Side-chain swaps in a minibinder against a Microvirga DUF6894 protein

An arginine in a loop near the chain's end marked the tip of the binding site on this DUF6894 domain-containing protein from Microvirga. The site ran back along the last strand and onto a neighbouring helix. All structures and binding effects described here were computed, not measured.

Target sequence: MPLFYFDVIEDEKVIRDDHGVEYPDLEAAESEAARSAAEIGHDRFTKGNAREITVQVKDENRYLLLTVSVVMTVRKTVRALA

Starting 83-residue minibinder: SSVSSTEFTRLDHTVTIDIERDGDVVHVKVTADDNSDEVDDDDEGDDPKELVVEDDDGDALVKALVIVEGDTVLVFVFAVDRQ

Backbone model:
Amino acid sequence: MPLFYFDVIEDEKVIRDDHGVEYPDLEAAESEAARSAAEIGHDRFTKGNAREITVQVKDENRYLLLTVSVVMTVRKTVRALA
Amino acid sequence: SSVSSTEFTRLDHTVTIDIERDGDVVHVKVTADDNSDEVDDDDEGDDPKELVVEDDDGDALVKALVIVEGDTVLVFVFAVDRQ
């Protein structure tokens, strides 16, 4: 299976992936990037430590294949008569 | 019920997120330009609900993930840029 690298950008801070992970194809790697972006974003956005998370998916030669960016909005709601 | 609306621009699309809560049911509608998708969440489970707003050709314009945690609604909006 091909090797992909997942570098993370939290606003302006870059966190390089030194290990990489094998996936069957780019579609699988994209899905993982989206999941990872949401998971990281949930932690960072709720703590106010970032406003946008970007995951760069790179091939085994570190060439950029795609990016997945996520932002989050948070709304408090009221359970009327719940 | 409660109603809120958030608007922003992502990848040259105007994205609007409309959230309405009626008791235990949360309705989320995501609009990208003139196209939309919507979901209801009537469970307080941990399972995220996915929205995909598509253009007229069926290509995804915006993906979103909705998580309801009690009184708090989280909406993650994704953009993918392929090289």

The binder's seventh strand paired with the target's last strand through backbone hydrogen bonds. Each step made one or two swaps in the parent sequence, the best design up to that point, and only improvements were carried forward.

Step 1. Relative to the starting design, valine 80 to threonine raised predicted affinity. In the pairing strand, valine had packed against target Val68, whereas threonine touched target Leu66 and Glu30 and hydrogen-bonded to the latter. A hydroxyl on a similarly shaped side chain probably suited the nearby carboxylate. The variant became the parent sequence.

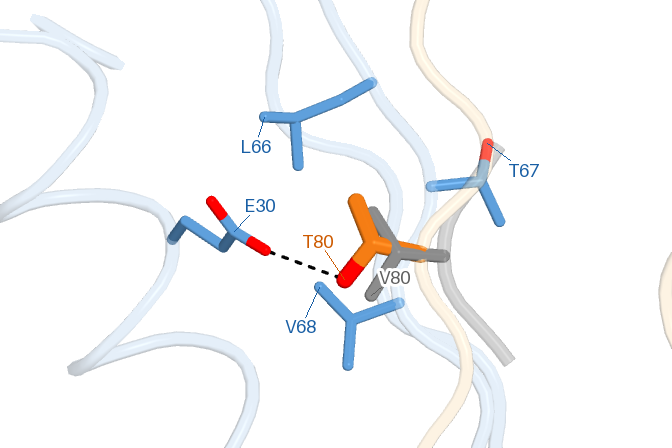
Valine 80 to threonine near target Glu30, Leu66 and Val68, with the old side chain gray, the new one orange and target residues blue. In every panel, a dashed line is a polar contact in that particular model; the text follows the consensus of the predictions, so the two can differ.

Step 2. The predicted interface for serine 4 to histidine was likely equal to that of the parent sequence. Serine, in the first strand, had only grazed target Arg75. Histidine rested against it and hydrogen-bonded to the backbone of target Lys76, but these additions brought no evident gain, and serine stayed.

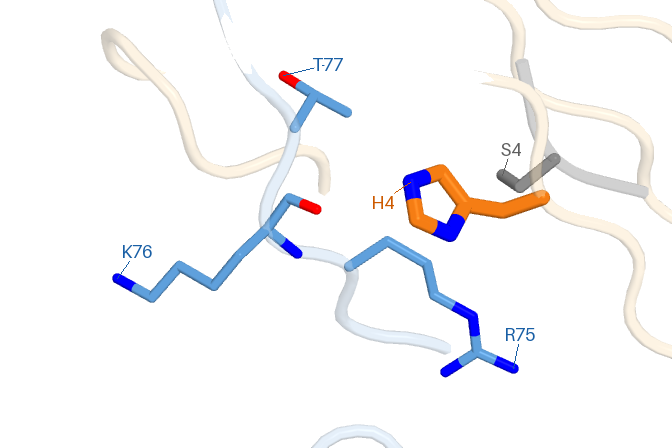
Serine 4 to histidine near target Arg75, Lys76 and Thr77.

Step 3. With arginine 21 to leucine and threonine 80 to arginine in place, the target was predicted to be engaged far worse. Leu21, in the second strand, lay against target Thr77, Val78 and Arg79 but lost the hydrogen bond to Thr77. Arg80 formed a salt bridge with target Glu30 while giving up Leu66. The cost could not be divided between the swaps.

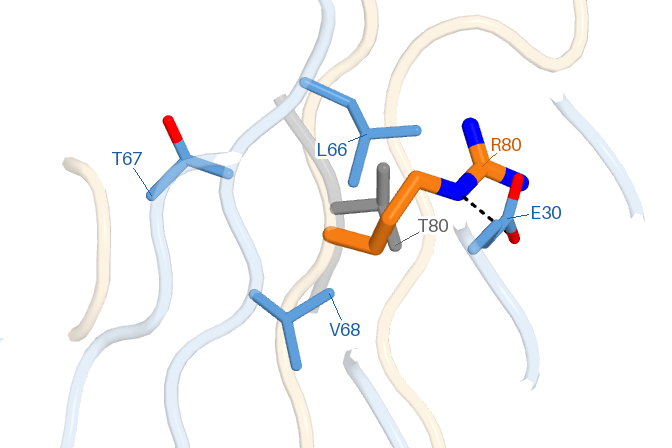
Threonine 80 to arginine near target Glu30, Leu66 and Val68.

Step 4. Against the parent sequence, arginine 21 to tyrosine lowered predicted affinity. Tyrosine removed a positive charge from beside target Arg79, yet it kept only the packing on target Thr77, without the hydrogen bond. Binder Asp71 also switched its salt bridge from target Arg79 to Lys76. Arginine's contacts apparently outweighed any repulsion.

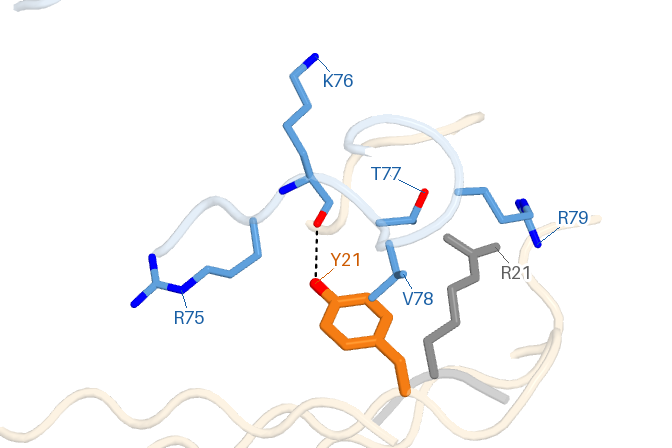
Arginine 21 to tyrosine near target Thr77 and Arg79.

Step 5. The modelled interface for aspartate 24 to tyrosine with valine 75 to lysine was likely far worse than that of the parent sequence. Asp24 had reached from a loop to form a salt bridge with target Arg79, and Val75 had paired with the backbone of target Thr73. The variant could not be placed reliably, leaving its contacts unknown.

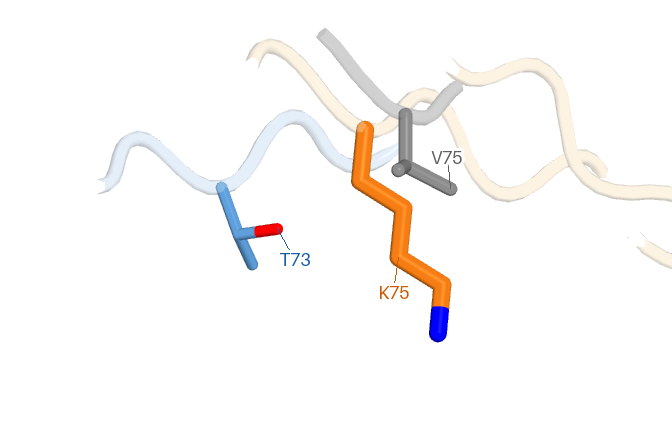
Valine 75 to lysine near target Thr73.

Step 6. With aspartate 24 to glutamine alone, predicted engagement of the target was far worse. Again no dependable binding geometry emerged. Glutamine is polar but neutral, which suggested that the charge pairing with target Arg79 mattered greatly. Losing it might also have been enough to explain the previous step.

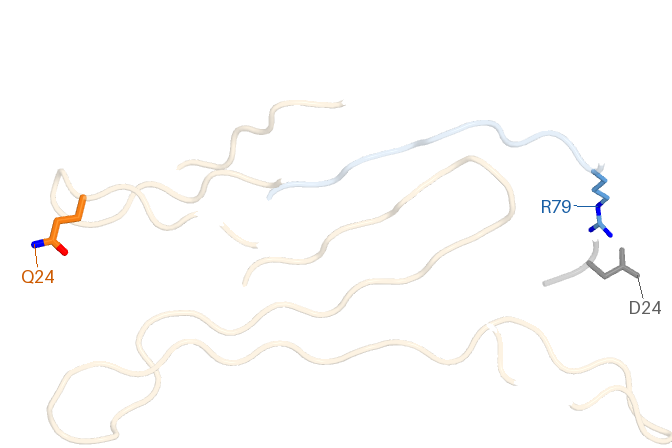
Aspartate 24 to glutamine near target Arg79, with the variant laid onto the earlier design's pose.

Step 7. Compared with the parent sequence, aspartate 71 to tyrosine with glutamine 83 to methionine lowered computed affinity. These loop residues flanked the pairing strand, and both kept their backbone bonds. Met83 packed on target Leu64 and Leu65 as glutamine had. Tyr71 leaned on target Thr77 but surrendered the salt bridge to Arg79, a plausible cause, although neither swap was tested alone.

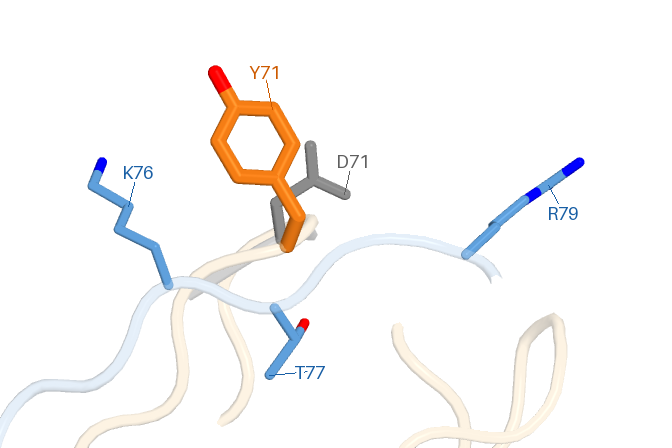
Aspartate 71 to tyrosine near target Lys76, Thr77 and Arg79.

Step 8. The predicted interface for glutamate 69 to leucine with valine 77 to methionine was likely worse than the parent sequence's. Position 69, in the sixth strand, lost a marginal contact with target His42. Met77 kept its backbone bond to target Val71 and added packing there. However, binder Arg10, Phe76 and Thr80 lost packing on target Glu52, Ala38 and Leu66, respectively, perhaps reflecting a shifted fit.

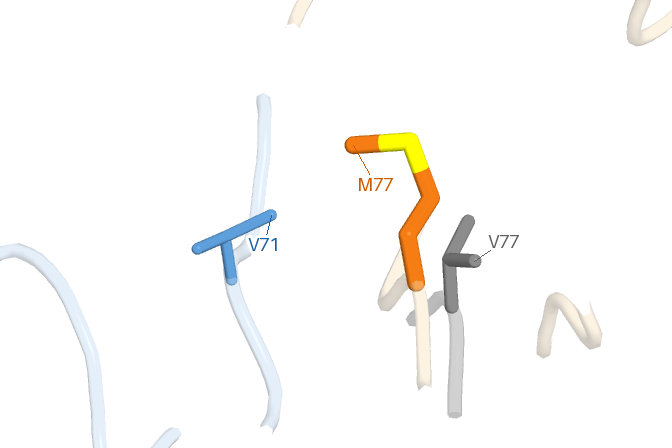
Valine 77 to methionine near target Val71.

Step 9. With aspartate 43 to leucine in place, the target was predicted to be engaged worse than by the parent sequence. This loop aspartate had also formed a salt bridge with target Arg79, which leucine scarcely reached. A hydrocarbon side chain offers nothing to balance that charge, the probable reason for the decline.

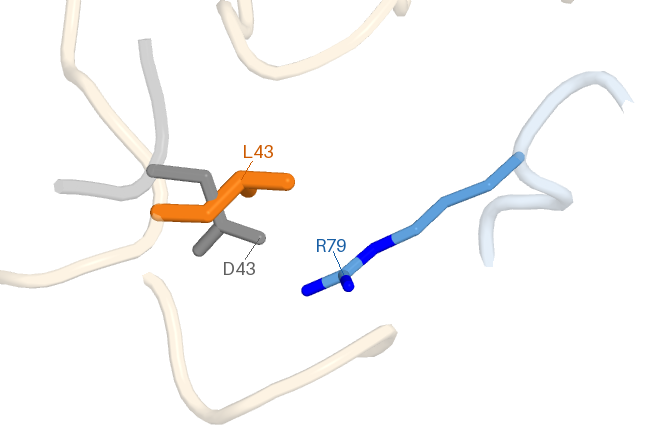
Aspartate 43 to leucine near target Arg79.

Step 10. Against the parent sequence, serine 2 to aspartate with phenylalanine 78 to isoleucine raised predicted affinity. Serine had only brushed the target, whereas Asp2, in the first strand, packed on target Val78 and hydrogen-bonded to its backbone. Ile78, in the pairing strand, kept target Val70 but gave up phenylalanine's contacts with Ala34 and Ala38 on the helix. Binder Phe8 gained target Thr73. Neither swap could be credited alone, and both were carried forward.

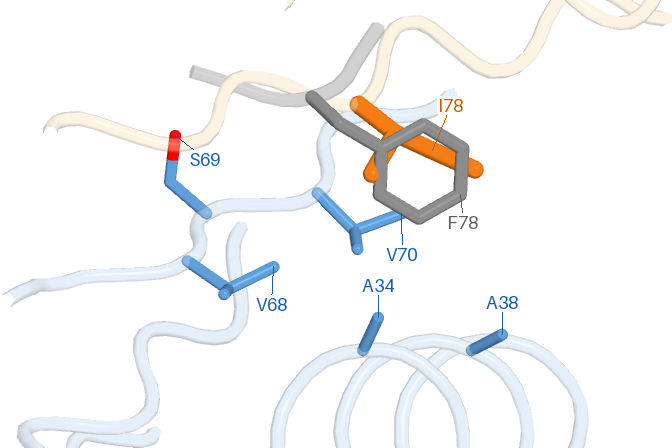
Phenylalanine 78 to isoleucine near target Ala34, Ala38 and Val70.

Step 11. The computed interface for isoleucine 78 to serine was likely worse than that of the new parent sequence. Serine made only glancing contact with target Ser69 and Val70, and binder Phe8 lost target Thr73. The position seemed to need enough hydrophobic bulk to cover Val70.

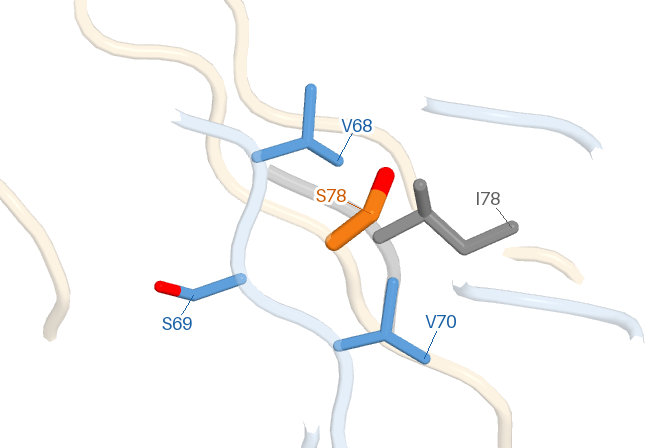
Isoleucine 78 to serine near target Val68, Ser69 and Val70.

Step 12. With serine 1 to valine and threonine 72 to tryptophan, the target was predicted to be engaged far worse. Val1, at the chain's start, gained only a faint contact with target Ala80. Trp72 traded a hydrogen bond to target Lys76 for packing across Val74, Arg75 and Lys76, and binder Thr6 lost its bond to Arg75. The bulky ring may have disturbed this end of the pairing strand, although its effect was not isolated.

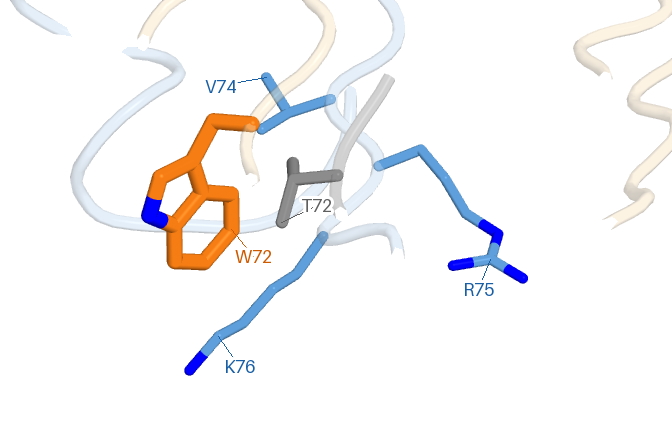
Threonine 72 to tryptophan near target Val74, Arg75 and Lys76.

Step 13. Relative to the parent sequence, arginine 21 to aspartate with valine 73 to alanine sharply lowered predicted affinity. Asp21 bonded to the backbone of target Val78 instead of to Thr77 and, despite its charge, formed no salt bridge with Arg79. Binder Asp2 lost its own bond to Val78. Ala73 stayed paired with target Arg75, but alanine favors strands less than valine does, so either swap could have contributed.

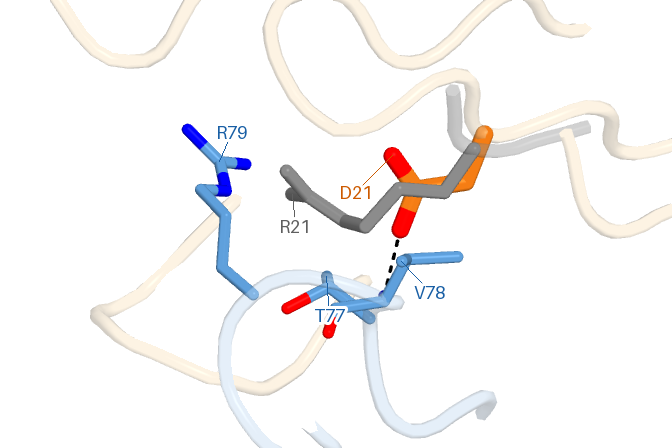
Arginine 21 to aspartate near target Thr77, Val78 and Arg79, with the old binder laid onto the new pose.

Step 14. The predicted interface for aspartate 2 to tyrosine with valine 26 to glutamine was likely worse than the parent sequence's. Tyr2 rested on target Thr77, abandoning the packing and hydrogen bond at Val78. Gln26, in the third strand, turned a slight contact with Thr77 into a hydrogen bond, but binder Asp43 lost its salt bridge to target Arg79. The losses apparently outweighed the gains.

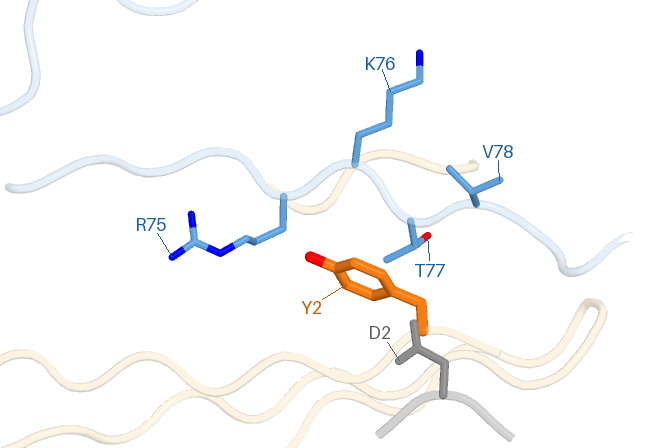
Aspartate 2 to tyrosine near target Arg75, Thr77 and Val78.

Step 15. With aspartate 2 to lysine and aspartate 24 to asparagine, modelled engagement of the target was far worse. Lys2 held no lasting contact, and Asn24 merely skimmed target Arg79 where there had been a salt bridge. Together the swaps removed two negative charges and added a positive one near a basic stretch of the target, probably a poor electrostatic match.

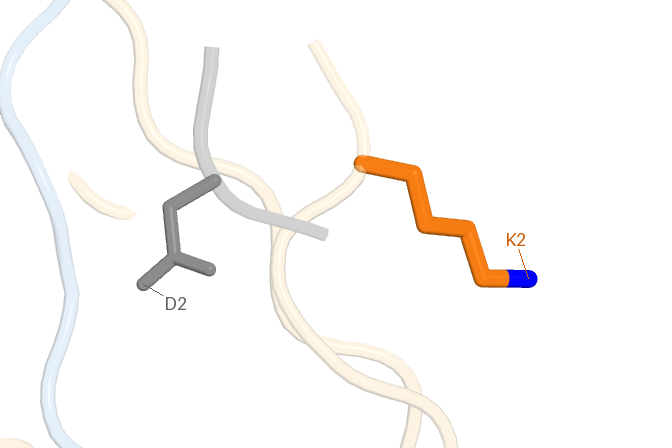
Aspartate 2 to lysine, with the old binder laid onto the new pose and no target residue close enough to be drawn.

Step 16. Against the parent sequence, arginine 10 to valine with threonine 14 to aspartate raised predicted affinity. In the first strand, Val10 exchanged a salt bridge to target Glu52 and a hydrogen bond to Ser69 for packing on both and on Val71. Binder Leu11 gained a backbone hydrogen bond to Glu52 and packing on target Thr67, and binder Ile17 reached target Thr73. The shorter side chain may have allowed a closer approach, but Asp14, in the second strand, could have helped indirectly despite having no steady contact before or after. Both swaps were retained.

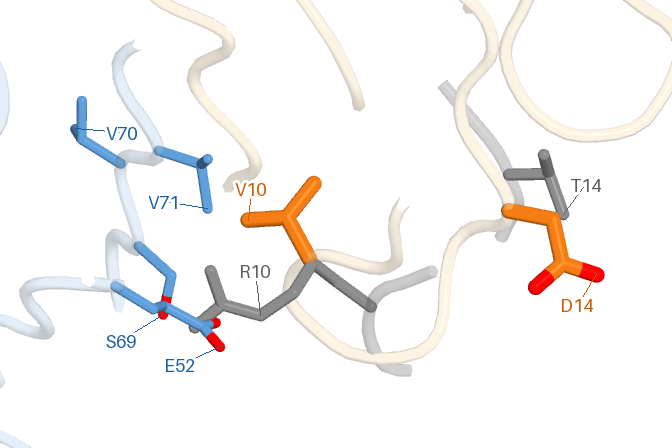
Arginine 10 to valine and threonine 14 to aspartate, shown with target Glu52, Ser69 and Val71 and the old binder laid onto the new pose.

Step 17. The computed interface for glycine 23 to threonine with aspartate 81 to asparagine was likely worse than the parent sequence's. Loop position 23 remained marginal near target Arg79, and Asn81 kept the backbone bond to target Thr67. The swapped residues' contacts did not explain the decline, though binder Leu11 lost its bond to target Glu52 and binder Ile17 lost target Thr73.

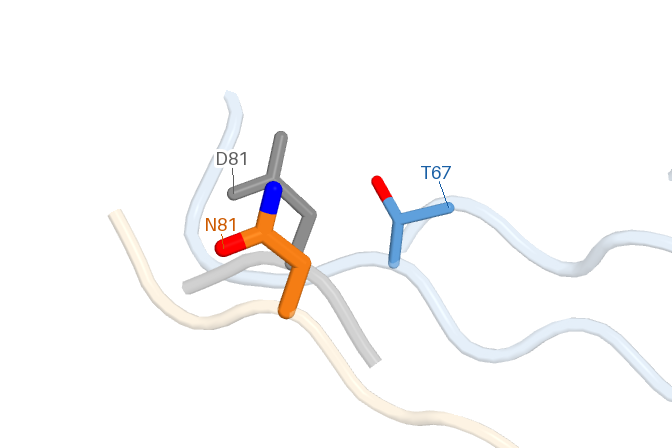
Aspartate 81 to asparagine near target Thr67.

Step 18. With valine 10 to leucine and glycine 23 to aspartate, the target was predicted to be engaged worse. Leu10 kept target Glu52 and Ser69 but lost Val71, and binder Leu11 again lost its backbone bond. Asp23, like glycine, hardly reached target Arg79. Leucine may have fitted less snugly, or the loop may have needed glycine's flexibility.

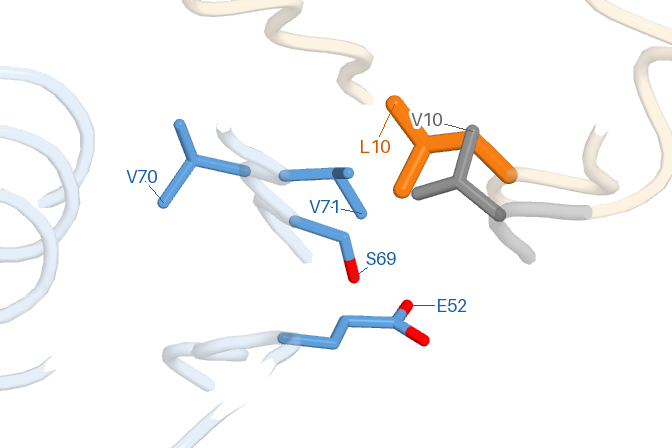
Valine 10 to leucine near target Glu52, Ser69 and Val71.

Step 19. Compared with the parent sequence, aspartate 43 to histidine lowered predicted affinity. The salt bridge to target Arg79 disappeared, and histidine found no stable partner. Binder Thr80 regained its hydrogen bond to target Glu30, while binder Leu11 lost its bond to target Glu52. As with leucine, the missing negative charge was the likely cause.

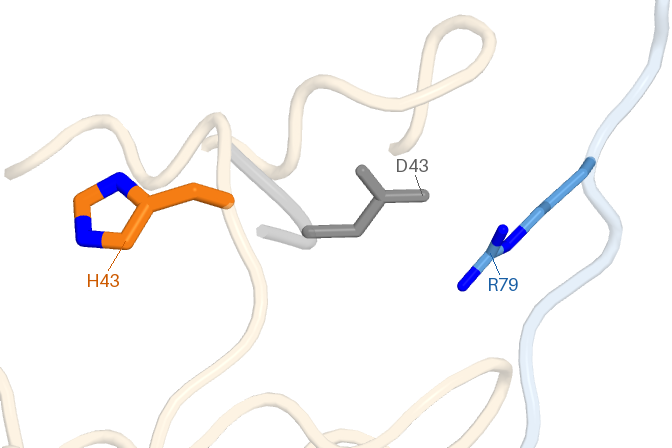
Aspartate 43 to histidine near target Arg79.

The best design came from step 16 and carried Asp2, Val10, Asp14, Ile78 and Thr80. Its interface was modelled with confidence, and it was predicted to bind far better than the starting design.

Final sequence: SDVSSTEFTVLDHDVTIDIERDGDVVHVKVTADDNSDEVDDDDEGDDPKELVVEDDDGDALVKALVIVEGDTVLVFVIATDRQ

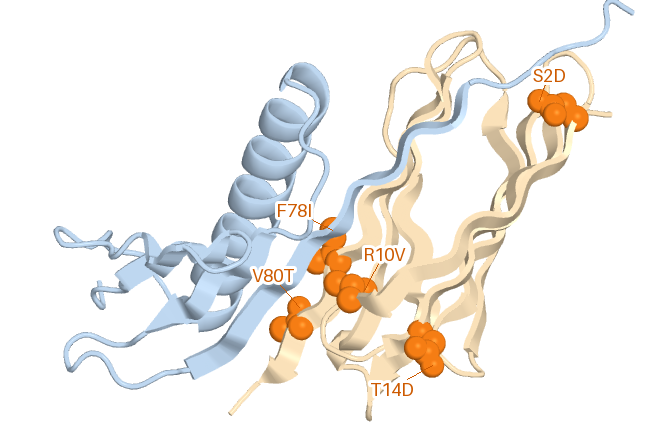
The final complex, with the target pale blue, the binder pale orange and side chains that differ from the start as orange spheres.

The predictions favored a binder strand paired along target Leu65 to Thr77, with carboxylates gathered around target Arg79. Binder Asp24, Asp43 and Asp71 supplied these, and every variant lacking one fared worse, with the clearest evidence at 24 and 43. Arginine was preferred at binder position 21, where it hydrogen-bonded to target Thr77 despite the nearby like charge. Binder Asp2, retained as part of a pair, bridged to target Arg75 and bonded to the backbone of Val78 in the final model.

Further along the site, the predictions favored compact, branched binder side chains: threonine at 80 beside target Glu30, hydrophobic isoleucine at 78 over Val70 and, as part of a pair, valine at 10 against Glu52, Ser69 and Val71. Binder Phe8 and Phe76 added aromatic packing and Arg82 a salt bridge to target Glu30, though none was varied. The changes to avoid, by these predictions, were neutralizing the acids around target Arg79, replacing binder Arg21 and shrinking position 78 to serine. Larger side chains at binder positions 4, 72 and 77 added contacts but appeared in no improved design.